The surface that this antibody Fv covers combines a short stretch of helix with a run of loops and strands near the target's C-terminus, where acidic side chains lie among hydrophobic ones. The target is a DUF4406 domain-containing protein from Marinifilaceae, possibly a single domain of it. Every structure and effect described here is predicted, and none comes from a binding measurement.

Target sequence: MKAKCYLSGPVSGRPSDMNAAQFAAAAIMAKDAFDVVNPTANISPDEEWAPAMIQCLQDLMGCEAILLLPGWIDSAGAKIERDFAERIGMRILKYEDLNPYLNECECDETLVYSGDYEACVMCGKVRKIETSKKAV

Starting Fv: VH: QVQLKESGPGLVAPSQSLSITCTVSGFSLRRKSINWVRQPPGKGLEWLGMILFNGYTFYNSALKSRLSISKDNSKSQVFLKMNSLHTDDTARYYCARRFRRETGYWGQGTTLTVSS VL: DIQMTQSPASLSASVGETVTITCRASGNASVHLAWYQQKQGKSPQLLVYYVSNLEDGVPSRFSGSGSGTQYSLKINSLQPEDFGSYYCQHESSTQLTFGGGTKLEIK

Computed backbone of the complex, before any changes:
């Protein structure tokens, strides 16, 4: 039985599709080693911030590890989750702990998308997909 | 220079198992993902599955129970295995490197005939 | 999973003509649609990715368009090397689906 790993990263102030793509890419990266808990899959988009944060902390308490996604340092929610995980002695992971080839990423592994956003499974970076304007 | 080459048994009896090897060069399997696609004679392309750079796999949901994809990064080889072969599995089998959400580099393919 | 219905199944045309091949998705395919060319006896080759972006080396007489559930590949001023089979392809995060193909033959 694989250890449970909670995905922690930025959500507020970004399009919901951007969040969905980034978290789904991280889930695929971590699935080989962990039973992944993706909080963006469990929270209604209509949920108020504080009740959503409480639900996230409850989900985090059920895990053995937390994975900090790119951009977590700029997220109030992710910092709360990291601080809580640290306080209770949970294993704290970053993307480079799962992918030793992170510095070689060319962002060609954009396997995951939501709406107009795609994410690289190898490095966890997310970007808006652009289509050519000249191909009308 | 990116190259992919498939090799397999050519002819196999029904109910037996298939094993096809894709040997790659010009890139690392630790950093790139591989698709498997087949084409029955005179028919269209059918995706079989993929193996990601990290070893995770996805399969065509209609064929999932019969397929297994694995790889050996150090030998630059990807393996396709298919059990319980039918004559309908007669096709040309391709491996191809993923590029974003597309399949940009293809092997030449290898033909499998399933016949009594 | 999204299914792709490609039409026509076969098409005869003369050099210099303009042809359009269509692909209809069973659900919103978004921007994750590609087009491939397969010449007889050869492996498929990518022509168009993200609906409308031409792969490097593909002539500008090829163009892709569409959105939602309907997509098209247009080939202006057909050349002898354009005859062969064409496939649309959609990829979700877990499944890849090809259209049934269009065989483009010289008239």
């Amino acid at each position: 039985m694989k250890a449970k790993c909670y995905l922690s990263g930025p959500v507020s102030g970004r399009p919901s599709d951007m969040n969905a793509a980034q978290f789904a890419a991280a889930a695929i990266m971590a699935k080989d080693a962990f039973d992944v808990v993706n909080p963006t899959a469990n929270i209604s988009p209509d949920e108020e911030w504080a009740p959503a944060m409480i639900q996230c902390l409850q989900d985090l308490m059920g895990c053995e590890a937390i994975l900090l996604l790119p951009g977590w340092i700029d997220s109030a929610g992710a910092k709360i989750e990291r601080d809580f995980a640290e306080r209770i002695g949970m294993r704290i992971l970053k993307y480079e702990d799962l992918n030793p080839y992170l510095n070689e990423c060319e962002c060609d592994e954009t396997l995951v998308y939501s709406g107009d956003y795609e994410a690289c499974v190898m490095c966890g970076k997310v970007r808006k997909i652009e289509t050519s304007k000249k191909a009308v | 220079q990116v190259q992919l080459k498939e090799s397999g048994p050519g002819l196999v009896a029904p109910s037996q198992s298939l094993s096809i090897t894709c040997t790659v060069s010009g890139f690392s399997l630790r950093r790139k993902s591989i698709n498997w696609v087949r084409q029955p004679p005179g028919k269209g392309l059918e995706w079989l599955g993929m193996i990601l750079f990290n070893g995770y796999t996805f399969y065509n949901s209609a064929l999932k129970s019969r397929l297994s994809i694995s790889k050996d990064n150090s030998k630059s080889q990807v393996f396709l295995k298919m059990n319980s072969l039918h004559t309908d599995d007669t096709a040309r089998y391709y491996c191809a490197r993923r590029f974003r959400r597309e399949t940009g580099y293809w092997g030449q393919g290898t033909t499998l005939t399933v016949s009594s | 999973d999204i299914q792709m219905t490609q039409s026509p199944a076969s098409l005869s045309a003369s050099v210099g003509e303009t042809v359009t091949i269509t692909c209809r998705a069973s659900g919103n395919a978004s921007v994750h649609l590609a087009w491939y060319q397969q010449k007889q006896g050869k492996s498929p080759q990518l022509l168009v990715y993200y609906v409308s972006n031409l792969e490097d080396g593909v002539p500008s007489r090829f163009s892709g368009s569409g959105s939602g559930t309907q997509y098209s590949l247009k080939i202006n001023s057909l050349q002898p090397e354009d005859f062969g089979s064409y496939y649309c392809q959609h990829e979700s995060s877990t499944q890849l689906t090809f259209g049934g193909g269009t065989k483009l033959e010289i008239k």

Binder residues carry the prefix HC or LC, for heavy or light chain, and unprefixed residues belong to the target. Numbering is sequential along each chain and follows no antibody scheme. Each variant is compared with the parent, the best design up to that point.

HC L52S is predicted to weaken binding severely. In the parent, this CDR-H2 leucine rests against L111, whereas the serine variant cannot be placed on the target with confidence. Serine is small and polar, so it probably leaves a hydrophobic contact unfilled. The swap is dropped.

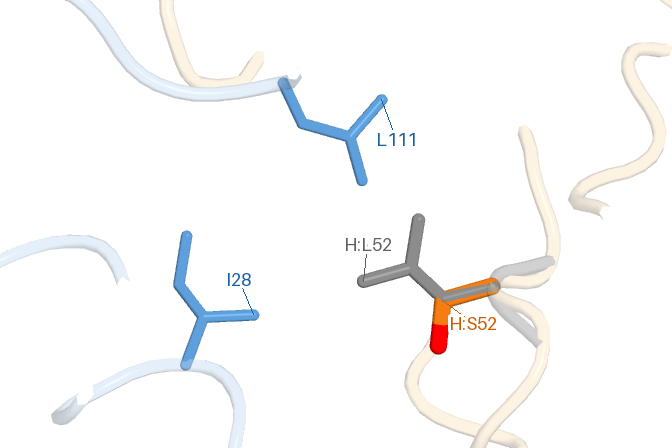
HC L52S near I28 and L111, with the variant laid onto the parent's pose, the old side chain in gray, the new one in orange and target residues in blue. Here and below, any dashes link polar atoms that lie close in one sampled model; a bond that most other predictions lack is treated as absent in the text.

Scoring HC R31G suggests essentially unchanged binding. The CDR-H1 arginine forms a salt bridge with E104 and leans on M122, while glycine only grazes E109 and M122. Other arginines may compensate: HC R30 takes over E104, and HC R100 reaches T110 and E118. The parent stays.

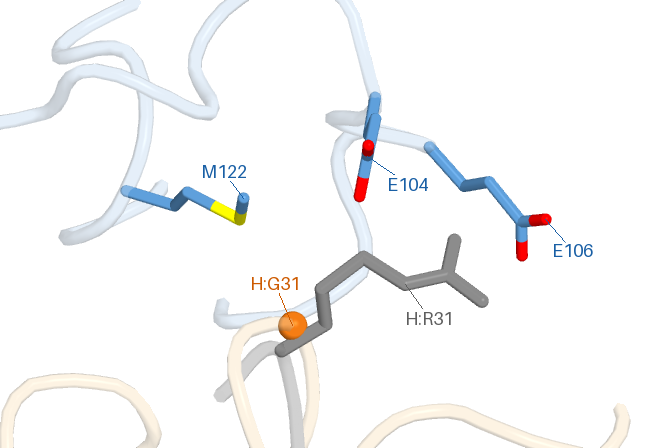
HC R31G, with E104, E106 and M122.

With HC L52E, the predicted association deteriorates sharply. The leucine's contact with L111 again gives way to an uncertain binding mode. Glutamate is much longer than serine but is charged, so the position appears to need nonpolar bulk. Leucine is retained.

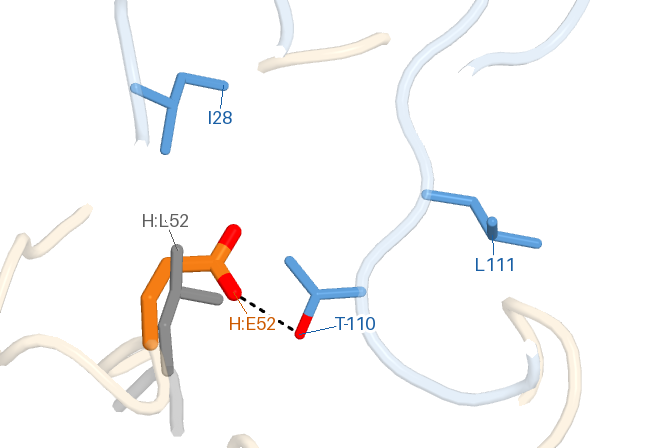
HC L52E, with I28, T110 and L111.

For this binder, HC N54Y + LC S52M is expected to hinder binding greatly. In the parent, HC N54 brushes I28, M29 and D32, and LC S52, in CDR-L2, hydrogen-bonds to the backbone of S132. The variant has no reliable placement. Tyrosine may crowd the helix, and methionine lacks the serine hydroxyl, but their effects cannot be separated. Both swaps are dropped.

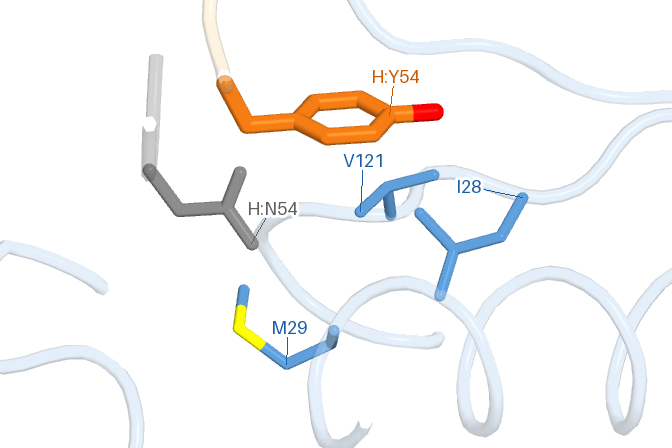
HC N54Y, with I28, M29 and V121.

If LC H32Y is introduced, the predicted verdict is improvement. The CDR-L1 histidine lies against Y113. Tyrosine keeps that contact and adds a hydrogen bond to E118, which plausibly explains the gain: its ring suits the aromatic neighbour while its hydroxyl reaches a carboxylate. This variant becomes the parent.

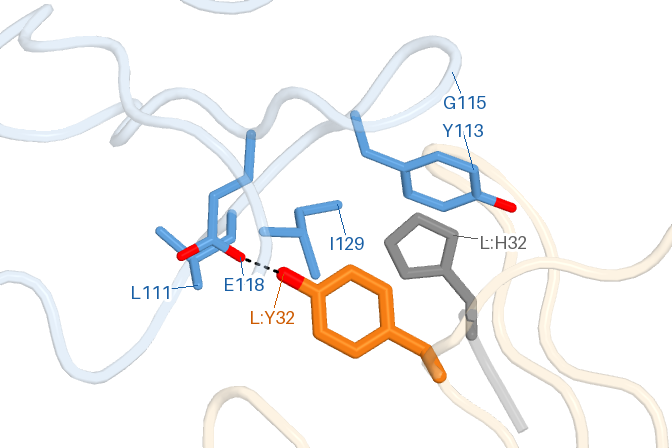
LC H32Y, with L111, Y113, E118 and I129.

HC R31Q + HC Y56F weakens modelled binding. Glutamine still hydrogen-bonds to E104, but the arginine's salt bridge is gone. In CDR-H2, phenylalanine lies along K31 as tyrosine does. New contacts elsewhere, including HC R30 with Y101, do not offset the loss. The tolerance of HC R31G in an earlier parent cautions against blaming the lost charge alone. Neither swap is kept.

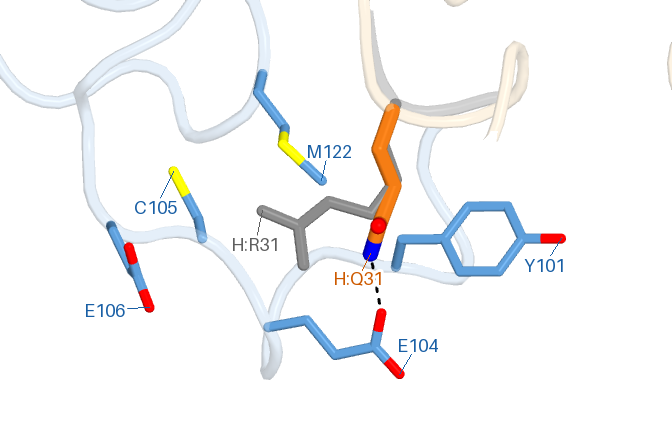
HC R31Q, with Y101, E104, E106 and M122.

Scoring HC N54D suggests much poorer binding. The asparagine makes only light contact with I28, M29 and D32, yet aspartate leaves the complex without a dependable model. Though almost identical in shape, it removes a hydrogen-bond donor and puts a negative charge near D32. Together with the tyrosine variant, this hints that the site prefers a compact, neutral side chain. Asparagine stays.

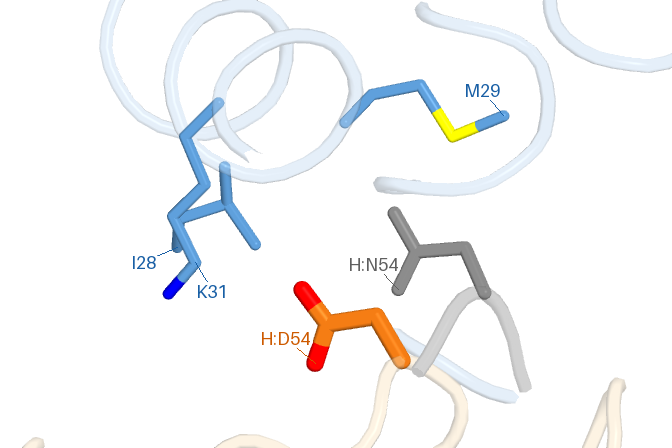
HC N54D, with I28, M29 and K31.

With HC F58L + LC S30H, the computed association improves. The CDR-H2 phenylalanine touches I28, whereas leucine settles against L111 and HC Y56 takes up I28. In CDR-L1, histidine keeps the serine's contact with Y113 but not its hydrogen bond. HC R98 gains a salt bridge with E109, and HC R101 bonds to the L111 backbone, while HC S33 loses its backbone bond to E109 and LC V31 leaves I129. A better fit around L111 is a reasonable inference, though neither swap can be credited alone. Both pass into the new parent.

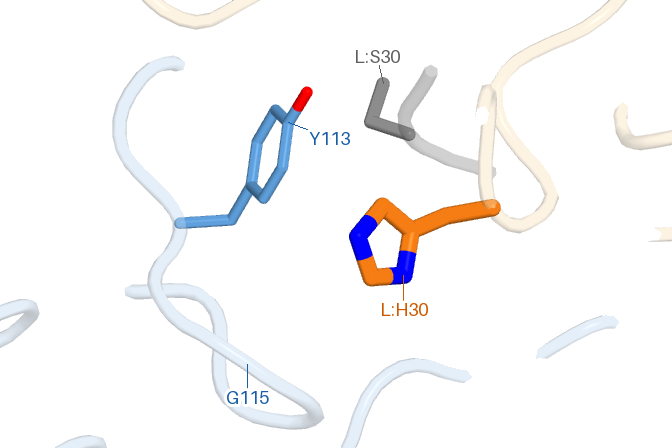
LC S30H, with Y113 and G115.

For this binder, LC E91Q is predicted to hinder binding. Glutamate and glutamine at this CDR-L3 position both merely skim L111 and Y113, and LC V31 even regains I129. The contacts do not explain the decline, and the swap is dropped.

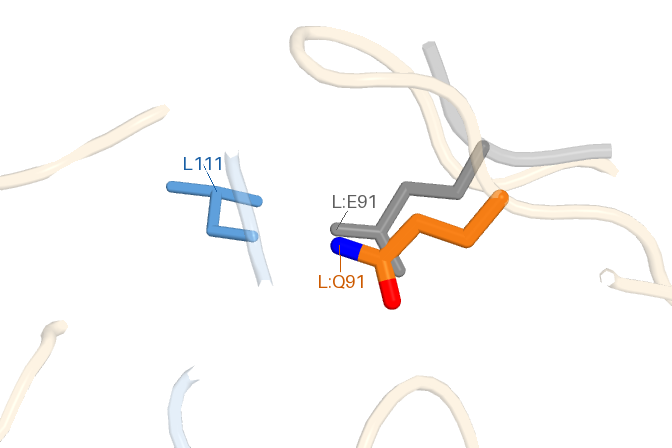
LC E91Q, with L111.

If HC F53Y is introduced, the expected result is impaired binding. The CDR-H2 phenylalanine nestles among M29, E109, V121 and M122. Tyrosine gains a hydrogen bond to the V121 backbone but loses M29. Accommodating a hydroxyl in this largely nonpolar site may cost more than the bond returns, so phenylalanine remains.

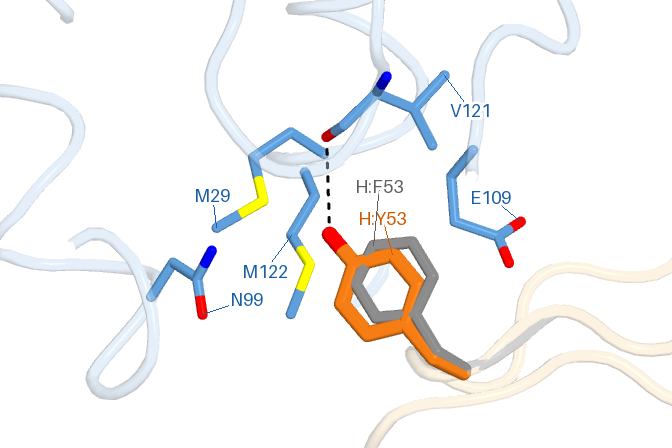
HC F53Y, with M29, E109, V121 and M122.

HC K32Y strengthens predicted binding. The CDR-H1 lysine forms a salt bridge with D108, whereas tyrosine has no persistent contact with the target. The benefit therefore seems indirect: HC R31 takes over D108, and HC R100 pairs with E106. LC H30 also gains I129, although HC R101 leaves Y113. Removing the lysine may let the arginines engage the acidic loop more effectively. This variant is the new parent.

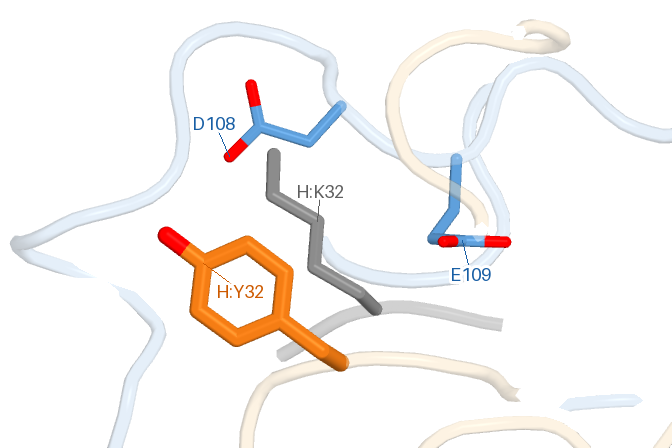
HC K32Y, with D108 and E109.

Scoring HC Y56Q suggests poorer binding. The tyrosine now lies across I28 and K31. Glutamine keeps K31 but exchanges nonpolar contact with I28 for a hydrogen bond to its backbone. HC N54 also loses its bond to the M29 backbone, and LC Y49 leaves K134. A flexible amide probably covers this helix less well than the tyrosine ring does. The parent stays.

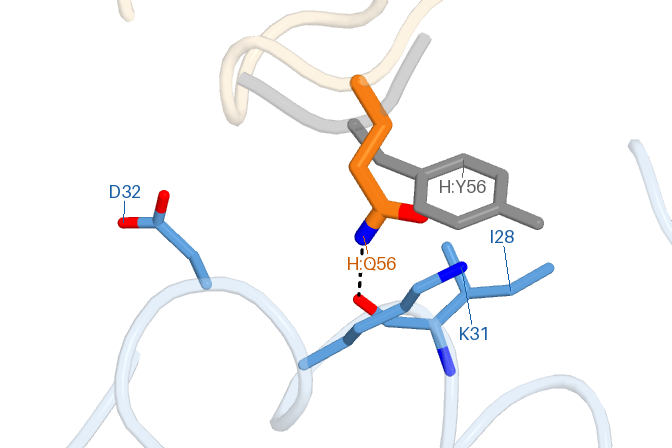
HC Y56Q, with I28, K31 and D32.

With HC Y56W, the modelled association deteriorates. Tryptophan touches I28 and K31 just as tyrosine does, and HC R101 regains Y113, so the contacts offer no clear cause. An aromatic ring alone is apparently not enough, and the particular size and shape of tyrosine may matter. The swap is dropped.

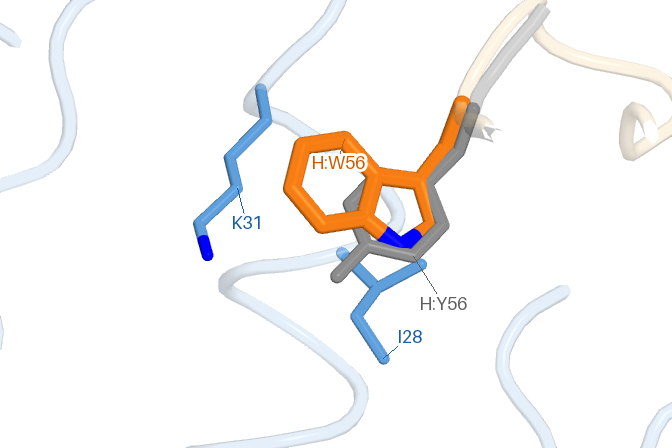
HC Y56W, with I28 and K31.

For this binder, HC Y56Q + HC G104L is expected to hinder binding severely. Glutamine again trades contact with the I28 side chain for a backbone bond. Neither glycine nor leucine at the CDR-H3 position engages the target steadily, yet the Fv shifts. HC L52 slides from L111 to T110, HC F53 leaves E109, and HC N54 loses M29, although HC S33 recovers its backbone bond to E109. Because HC Y56Q alone does less harm, the added leucine probably contributes, perhaps by distorting a loop that needs glycine's flexibility. Neither swap is kept.

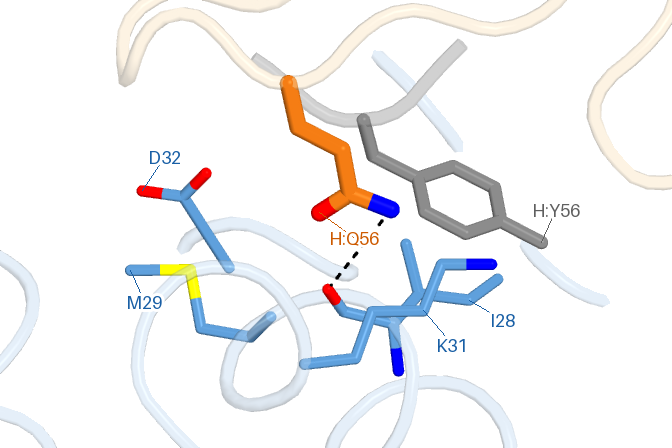
HC Y56Q in the double variant, with I28, M29, K31 and D32.

If LC S92Q is introduced, the predicted verdict is a large impairment. The CDR-L3 serine only brushes L111 and Y113, while glutamine presses against Y113. Meanwhile LC S93 loses its hydrogen bond to the Y113 backbone, LC H30 leaves I129, and HC R100 loses E106. The longer side chain seems to gain its own contact at the expense of the wider fit. Serine is retained.

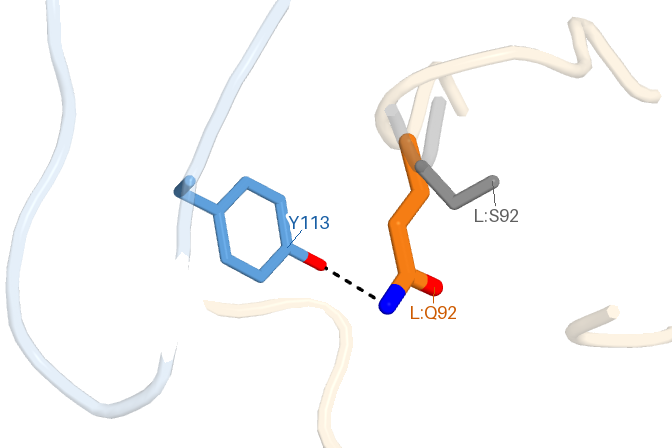
LC S92Q, with Y113.

HC S28N leaves predicted binding about the same. The CDR-H1 serine grazes Y101, and asparagine hydrogen-bonds to it, while LC Y49 loses K134. An extra polar contact at the rim may do little more than replace a bond to water. The parent stays.

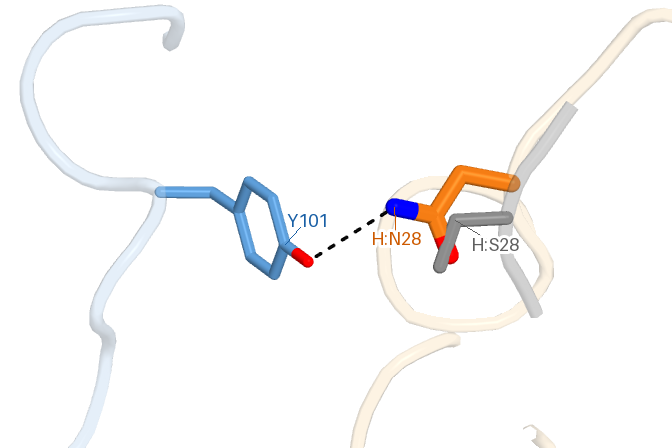
HC S28N, with Y101.

The best design overall carries HC K32Y + HC F58L + LC S30H + LC H32Y. It is predicted to bind far better than the starting Fv, and its interface is modelled with confidence.

Final Fv: VH: QVQLKESGPGLVAPSQSLSITCTVSGFSLRRYSINWVRQPPGKGLEWLGMILFNGYTLYNSALKSRLSISKDNSKSQVFLKMNSLHTDDTARYYCARRFRRETGYWGQGTTLTVSS VL: DIQMTQSPASLSASVGETVTITCRASGNAHVYLAWYQQKQGKSPQLLVYYVSNLEDGVPSRFSGSGSGTQYSLKINSLQPEDFGSYYCQHESSTQLTFGGGTKLEIK

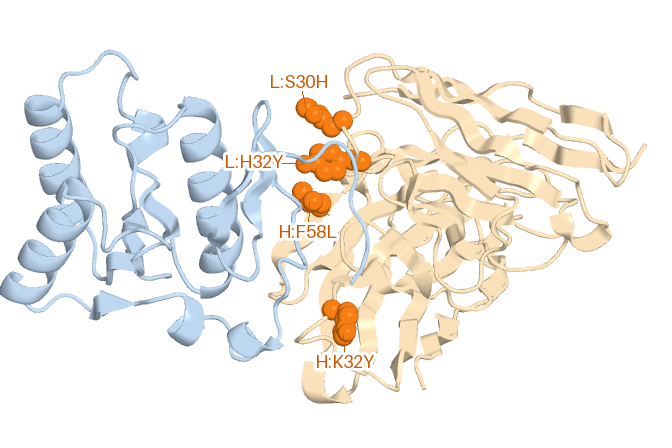
The whole final complex, with the target in pale blue, the binder in pale orange and the side chains that differ from the start as orange spheres.

For this target, the predictions favor a nonpolar centre, with HC L52 and HC L58 against L111 and HC F53 among M29, V121 and M122. Along the helix, they favor HC Y56 over I28 and K31, and the neutral amide of HC N54 bonding to the backbone of I28 and M29. The acidic residues E104, E106, D108 and E109 are met by arginines at HC 31, 98 and 100, though the first seems replaceable, and HC 32 does better as tyrosine than as lysine. Around Y113 and I129, the preferred design has rings at LC 30 and 32, the latter offering a hydroxyl to E118.

The predictions argue against polar residues at HC 52, a hydroxyl on HC F53, an acid at HC 54 and replacements for HC Y56 or LC E91. They also disfavor extra bulk at LC 92 and probably at HC 104. A new hydrogen bond is most promising when it leaves the existing nonpolar contacts intact.